The target is a nuclear transport factor 2 family protein from Pseudonocardiaceae.

Target sequence: MTATPREVAHRLVEGISEQRWAELPDLYAEDTVVEQPFNPRPAVLRGRGDLAAHFAAAADRPLRVKAKNVVVHETTDPEVVVMEYDYDVDAQGRTGTVGNVLVLRVRDGRIVSSRDYHDHGAIAAIVAG

Starting nanobody, numbered sequentially along the chain: QVQLVESGGGLVQTGDSLRLSCAASGRTFSDYVFGWFRQAPGKERELVAAIGAKSGVAYYADFAKGRFTISRDNAKNMLYLRMSSLKPEDTAVYYCAARRKGDSSGGFSGYAYWGQGTQVTVSS

Predicted starting complex, target first:
């Protein structure tokens, strides 16, 4: 059975919260495109290889995140879901909560595109202390 | 900036093992996440394996799982790919690649530094 867009969205945030970094690239299609529209720098990952690099780098960061208050909204396009959630951030004892929105397109159980709306400034401030 | 130089490629037979090496020079090796990629003629470059800087977390493409092992030696500034049970479909140019390990804002980057590649040819 192919995972639904709702199921894939939940697996993504659960995997991040449980730090399953080595498994996460498999949630994405080979030709996936992932953007961070609120990133002040240009921010596009293309292909599962870029996602693998991203998650390997995330494993080394001096911070942990845990998703809370996850709500997945289905849309009139059956491939597309909008997921809202909070991250509880712990950067070596410095803590905070930041909101996030992801717009995911999922086809055949894999993320073919996403636009990841994160509060990059808030995360950076927590890390900096 | 970092310079990457692959070595260890060559002509081998089906079923053989081979170890590729990637020597890194320049900035501190431990600041980088590394990956091995390959490109067969007429195909797009594809990920083989990736390894984190500090954690040692490794990801493997499906074709590599159980046959290939990525490793790093921070003391020698070396990245390795040990390949076993080689098949003709593993014939490709193999590249090592690097990116900086961290961005405190959670931003994105791909692999920025690439070696010149080393040819692996597996005959039937």
């Amino acid at each position: 059975m192919t995972a639904t867009p709702r199921e894939v969205a939940h697996r993504l945030v659960e995997g991040i919260s449980e730090q399953r970094w080595a498994e996460l690239p498999d949630l994405y299609a080979e030709d996936t495109v992932v953007e961070q529209p609120f990133n002040p720098r240009p921010a596009v990952l293309r292909g599962r290889g870029d996602l693998a690099a991203h998650f390997a780098a995330a494993a080394d960061r001096p911070l942990r995140v845990k998703a809370k208050n996850v709500v997945v909204h289905e849309t009139t396009d059956p491939e597309v879901v909008v997921m809202e959630y909070d991250y509880d951030v712990d950067a070596q004892g410095r803590t905070g909560t930041v909101g996030n929105v992801l717009v995911l397109r999922v086809r055949d159980g894999r993320i073919v595109s996403s636009r990841d709306y994160h509060d990059h400034g808030a995360i950076a401030a927590i890390v900096a202390g | 900036q970092v310079q990457l130089v692959e070595s260890g490629g060559g002509l081998v037979q089906t079923g053989d093992s081979l170890r590729l090496s990637c020597a890194a020079s320049g900035r501190t090796f431990s600041d980088y996440v590394f990956g091995w990629f390959r490109q067969a003629p007429g195909k797009e470059r594809e990920l083989v394996a990736a390894i984190g800087a500090k954690s040692g977390v490794a990801y493997y493409a499906d074709f590599a799982k159980g046959r290939f092992t990525i490793s790093r030696d921070n003391a020698k500034n070396m990245l390795y790919l040990r390949m076993s049970s080689l098949k003709p479909e593993d014939t490709a140019v193999y590249y090592c690649a690097a990116r900086r390990k961290g961005d405190s804002s959670g931003g994105f980057s791909g692999y920025a530094y690439w070696g010149q590649g080393t040819q692996v040819t597996v005959s039937s």

All structures and outcomes here were computed, not measured.

The first variant changed the binder's Tyr111 to Phe in CDR3, where the tyrosine rested against target Ala53. Introducing this change greatly increased predicted affinity. Phe111 kept that contact, while binder Val33 picked up target Ala53 and binder Ser55 reached target Ala59. This alanine-rich helix probably suited a ring with no hydroxyl to desolvate. The variant became the running best.

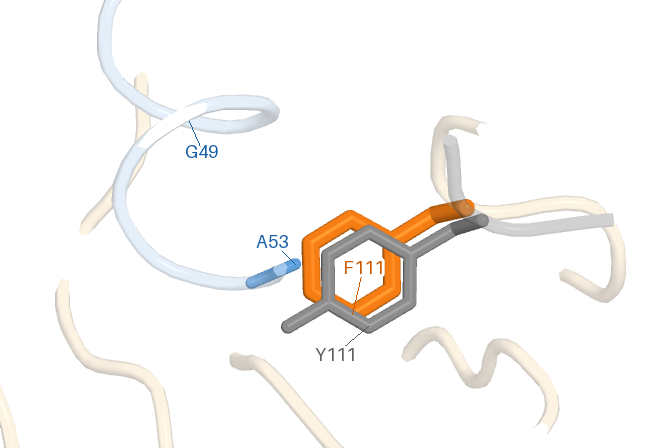
Tyr111 to Phe, with the old side chain gray, the new one orange, and target Gly49 and Ala53 blue. Here and below, any dashes link polar atoms that lie close in one sampled model; some don't hold up in repeat predictions, and the text doesn't count them.

Next came Gly52 to Leu in CDR2, where the glycine grazed target Ala56 and Asp60. The takeaway was that predicted binding deteriorated sharply. The variant could not be placed on the target with confidence, plausibly because leucine needed more room than the loop had. Gly52 stayed.

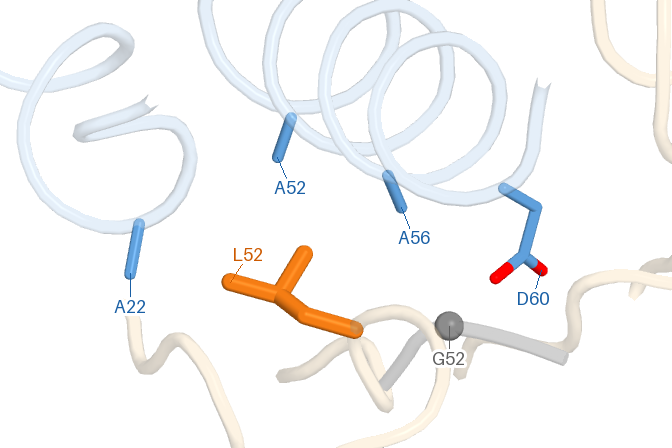
Gly52 to Leu, with target Ala22, Ala52, Ala56 and Asp60.

Ile51 to Met and Tyr59 to Phe were paired in CDR2. Ile51 only brushed target Ala56, whereas Tyr59 lay against target Pro25, Asp26, Arg48 and Ala52 and hydrogen-bonded to Asp26. For this variant, binding was expected to be much weaker than the running best's. Met51 remained peripheral, but Phe59 lost Asp26 entirely, and binder Ser55 and Val57 lost their packing with target Ala59 and Trp21, respectively. The missing hydroxyl was the likelier cause, though neither change was isolated. Both were dropped.

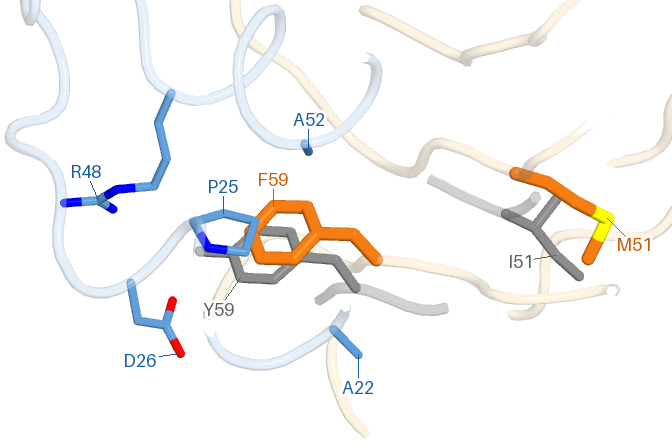
Tyr59 to Phe and Ile51 to Met, with target Pro25, Asp26, Arg48 and Ala52.

Val33 to Ile in CDR1 came with Ala58 to Thr in CDR2. The valine sat on target Ala53, Ala56 and Ala57, and the alanine hardly reached target Ala22. There was reason to expect neither stronger nor weaker binding. Both new residues made the same contacts as the old, so the extra bulk apparently added little, and neither was kept.

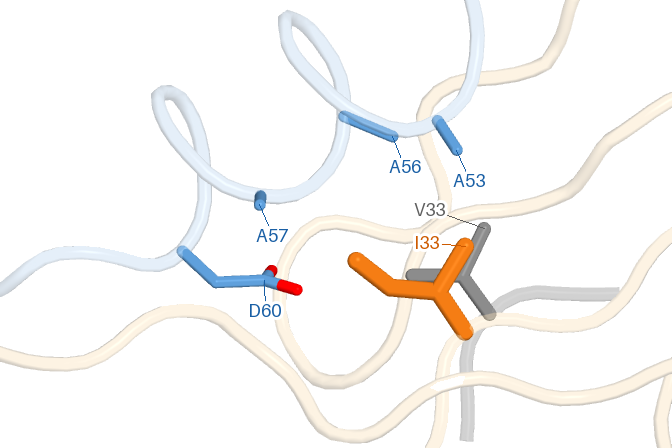
Val33 to Ile, with target Ala53, Ala56, Ala57 and Asp60.

Gly52 to Glu revisited the CDR2 glycine that skimmed target Ala56 and Asp60. The modelled interaction suffered badly. Glu52 pressed against both residues, putting its negative charge beside Asp60. Binder Lys101 gained a salt bridge to that aspartate, but binder Ala53 and Lys54 lost their backbone hydrogen bonds to it. Since uncharged leucine had also fared poorly, crowding was probably the shared problem, with repulsion on top. Glycine was retained.

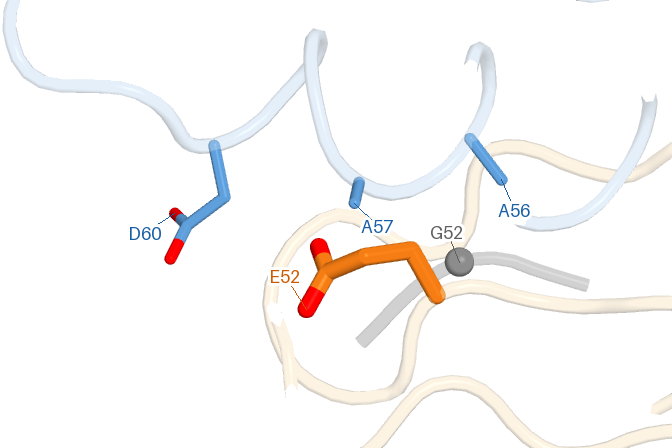
Gly52 to Glu, with target Ala56, Ala57 and Asp60.

Arg99 to Val replaced a CDR3 residue that leaned on target Ala53. Introducing it left predicted affinity essentially unchanged. The shorter valine scarcely reached the alanine, suggesting that this contact contributed little. The running best kept its arginine.

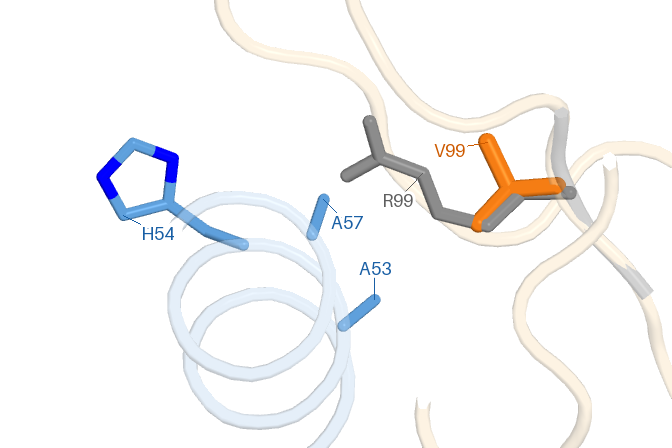
Arg99 to Val, with target Ala53, His54 and Ala57.

Ser105 to Leu changed a CDR3 residue with no consistent target contact in the running best. The takeaway here was that predicted binding improved. Leu105 settled against Ala124 on a target helix, probably burying nonpolar surface that a small, polar serine could not cover. It was carried forward alongside Phe111.

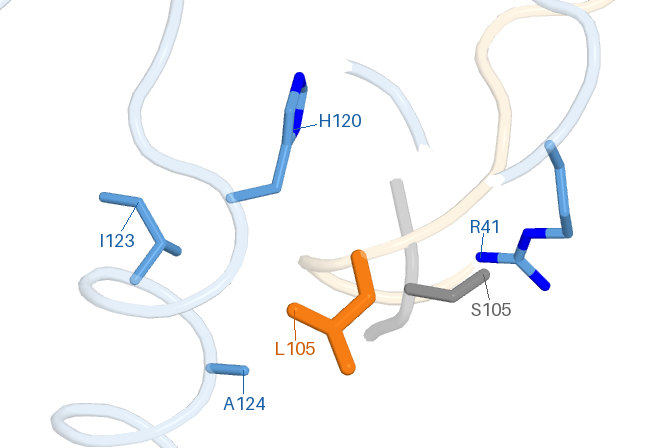
Ser105 to Leu, with target Arg41, His120, Ile123 and Ala124.

Ile51 to Pro altered a CDR2 residue in only glancing contact with target Ala56. Binding was expected to be far weaker than the running best's. No reliable bound arrangement emerged. Proline lacks a backbone NH and restricts the chain's geometry, so it may have distorted the lead-in to the CDR2 loop. Ile51 stayed.

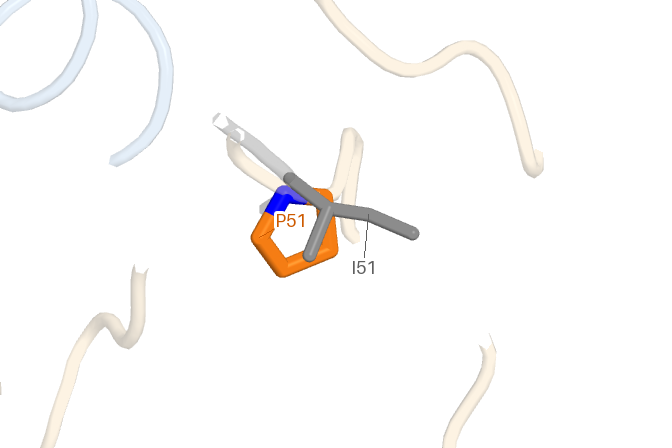
Ile51 to Pro, with no target residue near enough to draw.

Tyr59 to Phe in CDR2 was then combined with Ser104 to Asp in CDR3. The tyrosine hydrogen-bonded to target Asp26 amid Pro25, Arg48 and Ala52, and the serine touched target Val127. There was reason to expect much weaker binding. Phe59 again lost Asp26, while Asp104 left Val127 and only grazed target Arg61. Two poor variants sharing Phe59 pointed toward the lost hydrogen bond, although the new charge could also have contributed. Neither change was kept.

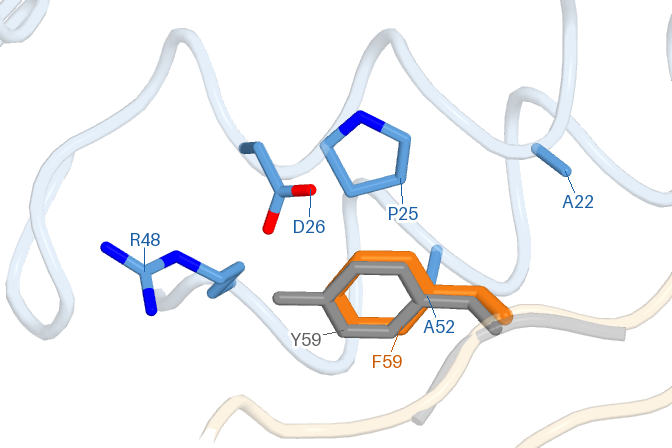
Tyr59 to Phe, with target Pro25, Asp26, Arg48 and Ala52.

Lys54 to Thr replaced a CDR2 residue that lay against target Asp60 and hydrogen-bonded to it through the backbone. The predicted interaction was largely unaffected. Thr54 preserved the backbone bond and exchanged the packing for a side-chain hydrogen bond, apparently an even trade. The running best stood.

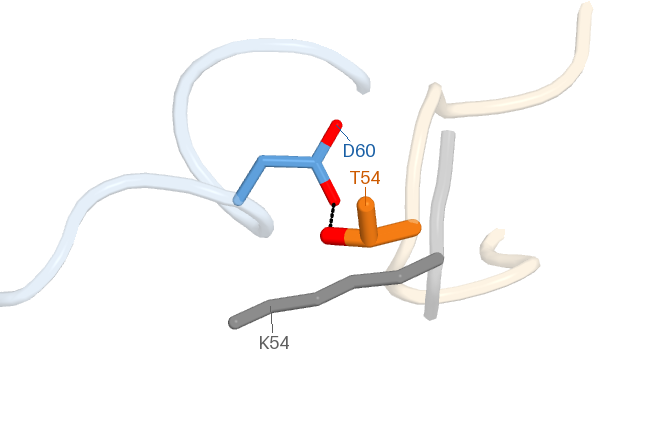
Lys54 to Thr, with target Asp60.

Val33 to Thr in CDR1 accompanied Phe108 to Tyr in CDR3. The valine touched target Ala53 and Ala57, while the phenylalanine nestled among target strand residues Val34, Glu35, Gln36, Ala43 and Leu45, plus helical His54. Introducing both left computed affinity about the same. Tyr108 kept those neighbours and added a hydrogen bond to target Asp116 and a backbone one to Gln36, while Thr33 lost Ala57. The effects may have cancelled, or the new bonds merely repaid the cost of burying polar groups. The pair was set aside.

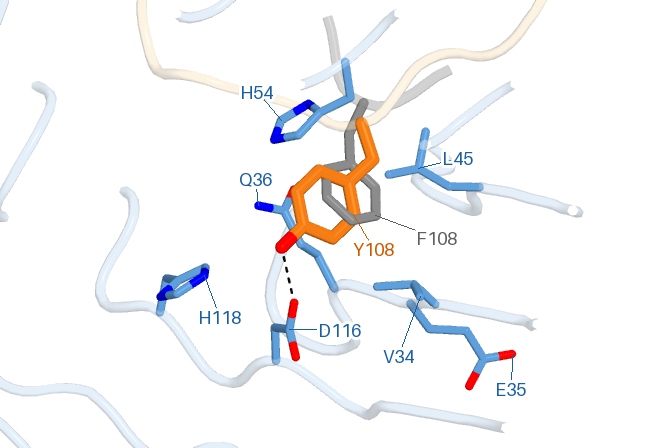
Phe108 to Tyr, with target Val34, Gln36, Leu45, His54 and Asp116.

Tyr59 to Lys swapped the CDR2 ring that met target Pro25, Asp26, Arg48 and Ala52 for a flexible, positive side chain. The takeaway was a steep deterioration in predicted binding. The complex was too uncertain to read contacts from, but any attraction to Asp26 seemingly could not replace the ring and its hydroxyl. Tyr59 remained.

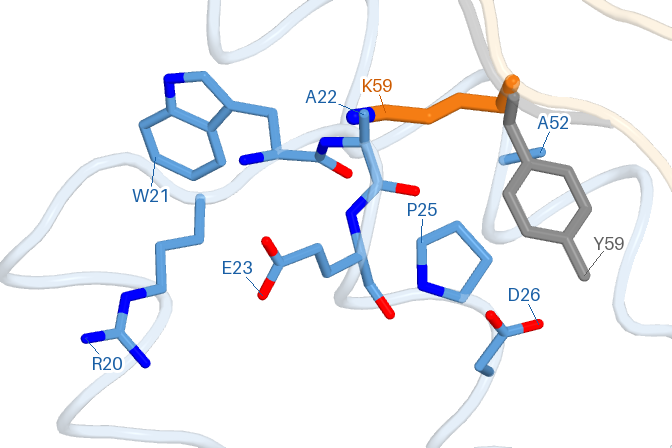
Tyr59 to Lys, laid onto the earlier design's pose, with target Trp21, Pro25, Asp26 and Ala52.

Lys54 to Ser shortened the CDR2 residue whose side chain and backbone both met target Asp60. Binding was expected to be on par with the running best's. Like threonine, serine kept the backbone hydrogen bond and added its own, though binder Tyr59 lost touch with target Arg48. The backbone seemed to matter more than the side chain here, and the change was not adopted.

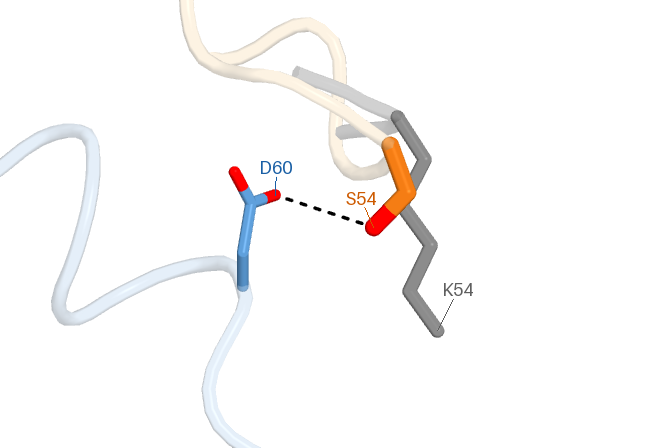
Lys54 to Ser, with target Asp60.

Ala58 to Asn enlarged a CDR2 residue that just brushed target Ala22. There was reason to expect no real shift in binding. Asparagine stayed equally marginal, as threonine had, which suggested a side chain with little to engage. Ala58 was retained.

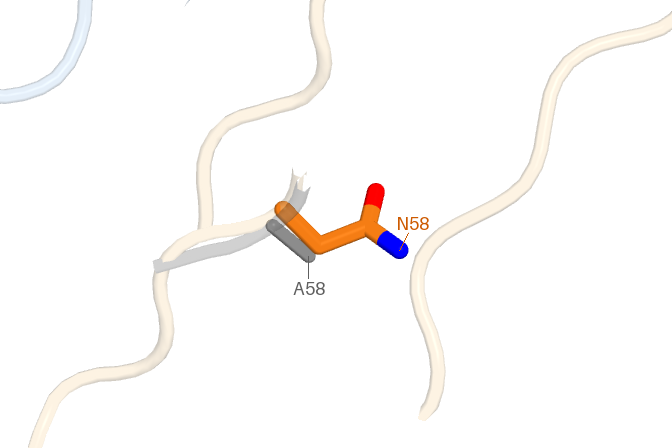
Ala58 to Asn, with no target residue near enough to draw.

Phe34 to Met in CDR1 was paired with Lys54 to Thr in CDR2. The phenylalanine had no persistent target contact, and the lysine had its packing and backbone bond with target Asp60. The modelled interaction benefited. Thr54 again added a hydrogen bond to Asp60, while Met34 made no lasting contact either. Threonine alone had been neutral on this same background, so the gain appeared to need Met34, alone or in combination. The contacts did not explain why, though repacking within the nanobody was possible. Both changes were carried forward.

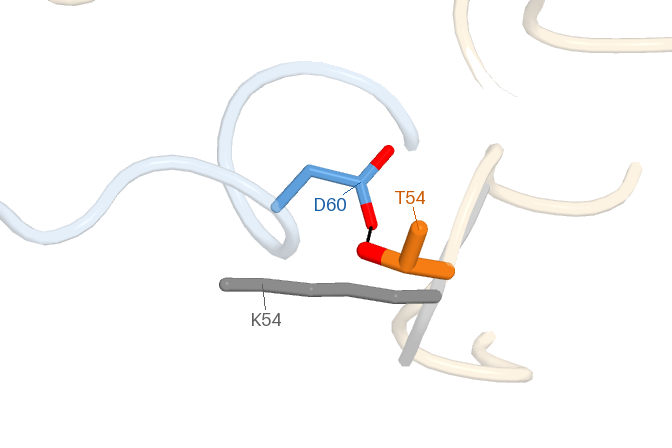
Lys54 to Thr, shown beside target Asp60.

Arg99 to Val and Ser104 to Ala were combined in CDR3. The arginine rested on target Ala53, and the serine now only skimmed target Arg61, Leu63 and Val127. Introducing the pair left predicted affinity roughly unchanged. Val99 mostly lost Ala53 while Ala104 settled against Val127, both probably minor contacts. Neither change was kept.

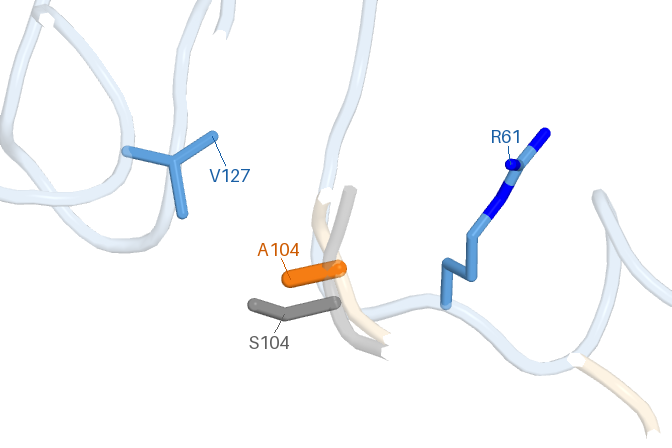
Ser104 to Ala, with target Arg61 and Val127.

The best design overall carried Phe34 to Met, Lys54 to Thr, Ser105 to Leu and Tyr111 to Phe. Its interface was modelled with confidence, and its predicted binding was far better than the start's.

Final sequence: QVQLVESGGGLVQTGDSLRLSCAASGRTFSDYVMGWFRQAPGKERELVAAIGATSGVAYYADFAKGRFTISRDNAKNMLYLRMSSLKPEDTAVYYCAARRKGDSLGGFSGFAYWGQGTQVTVSS

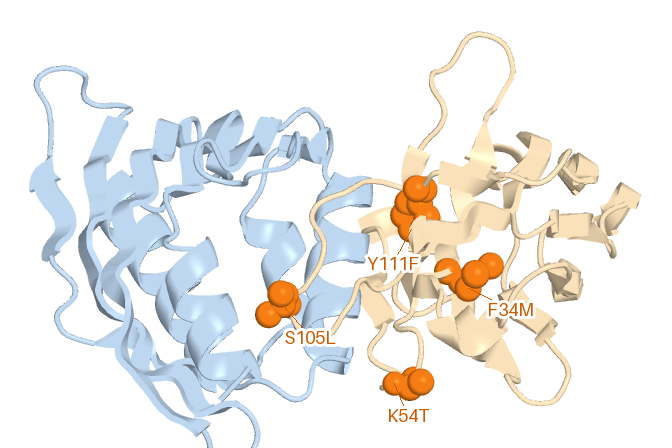
The whole final complex, with the target pale blue, the binder pale orange and side chains that differ from the start as orange spheres.

Against this target, the predictions favored nonpolar CDR3 side chains on helical alanines: binder Phe111 on target Ala53, and binder Leu105 on target Ala124. An aromatic ring at binder position 108 covered the target's strands, while binder Val33 and Val57 supplied further packing on its helices. In CDR2, they favored Tyr59 hydrogen-bonded to target Asp26, which also formed a salt bridge with binder Lys65, and a glycine at 52 beside the backbone of residues 53 to 55 that held target Asp60. Binder Met34 was favored in company with Thr54, whereas positions 58 and 99 were indifferent to the changes tried.

The predictions argued against bulky or acidic residues at binder position 52, proline at 51, and giving up the tyrosine at 59. Extra hydrogen bonds were not enough by themselves to improve predicted binding.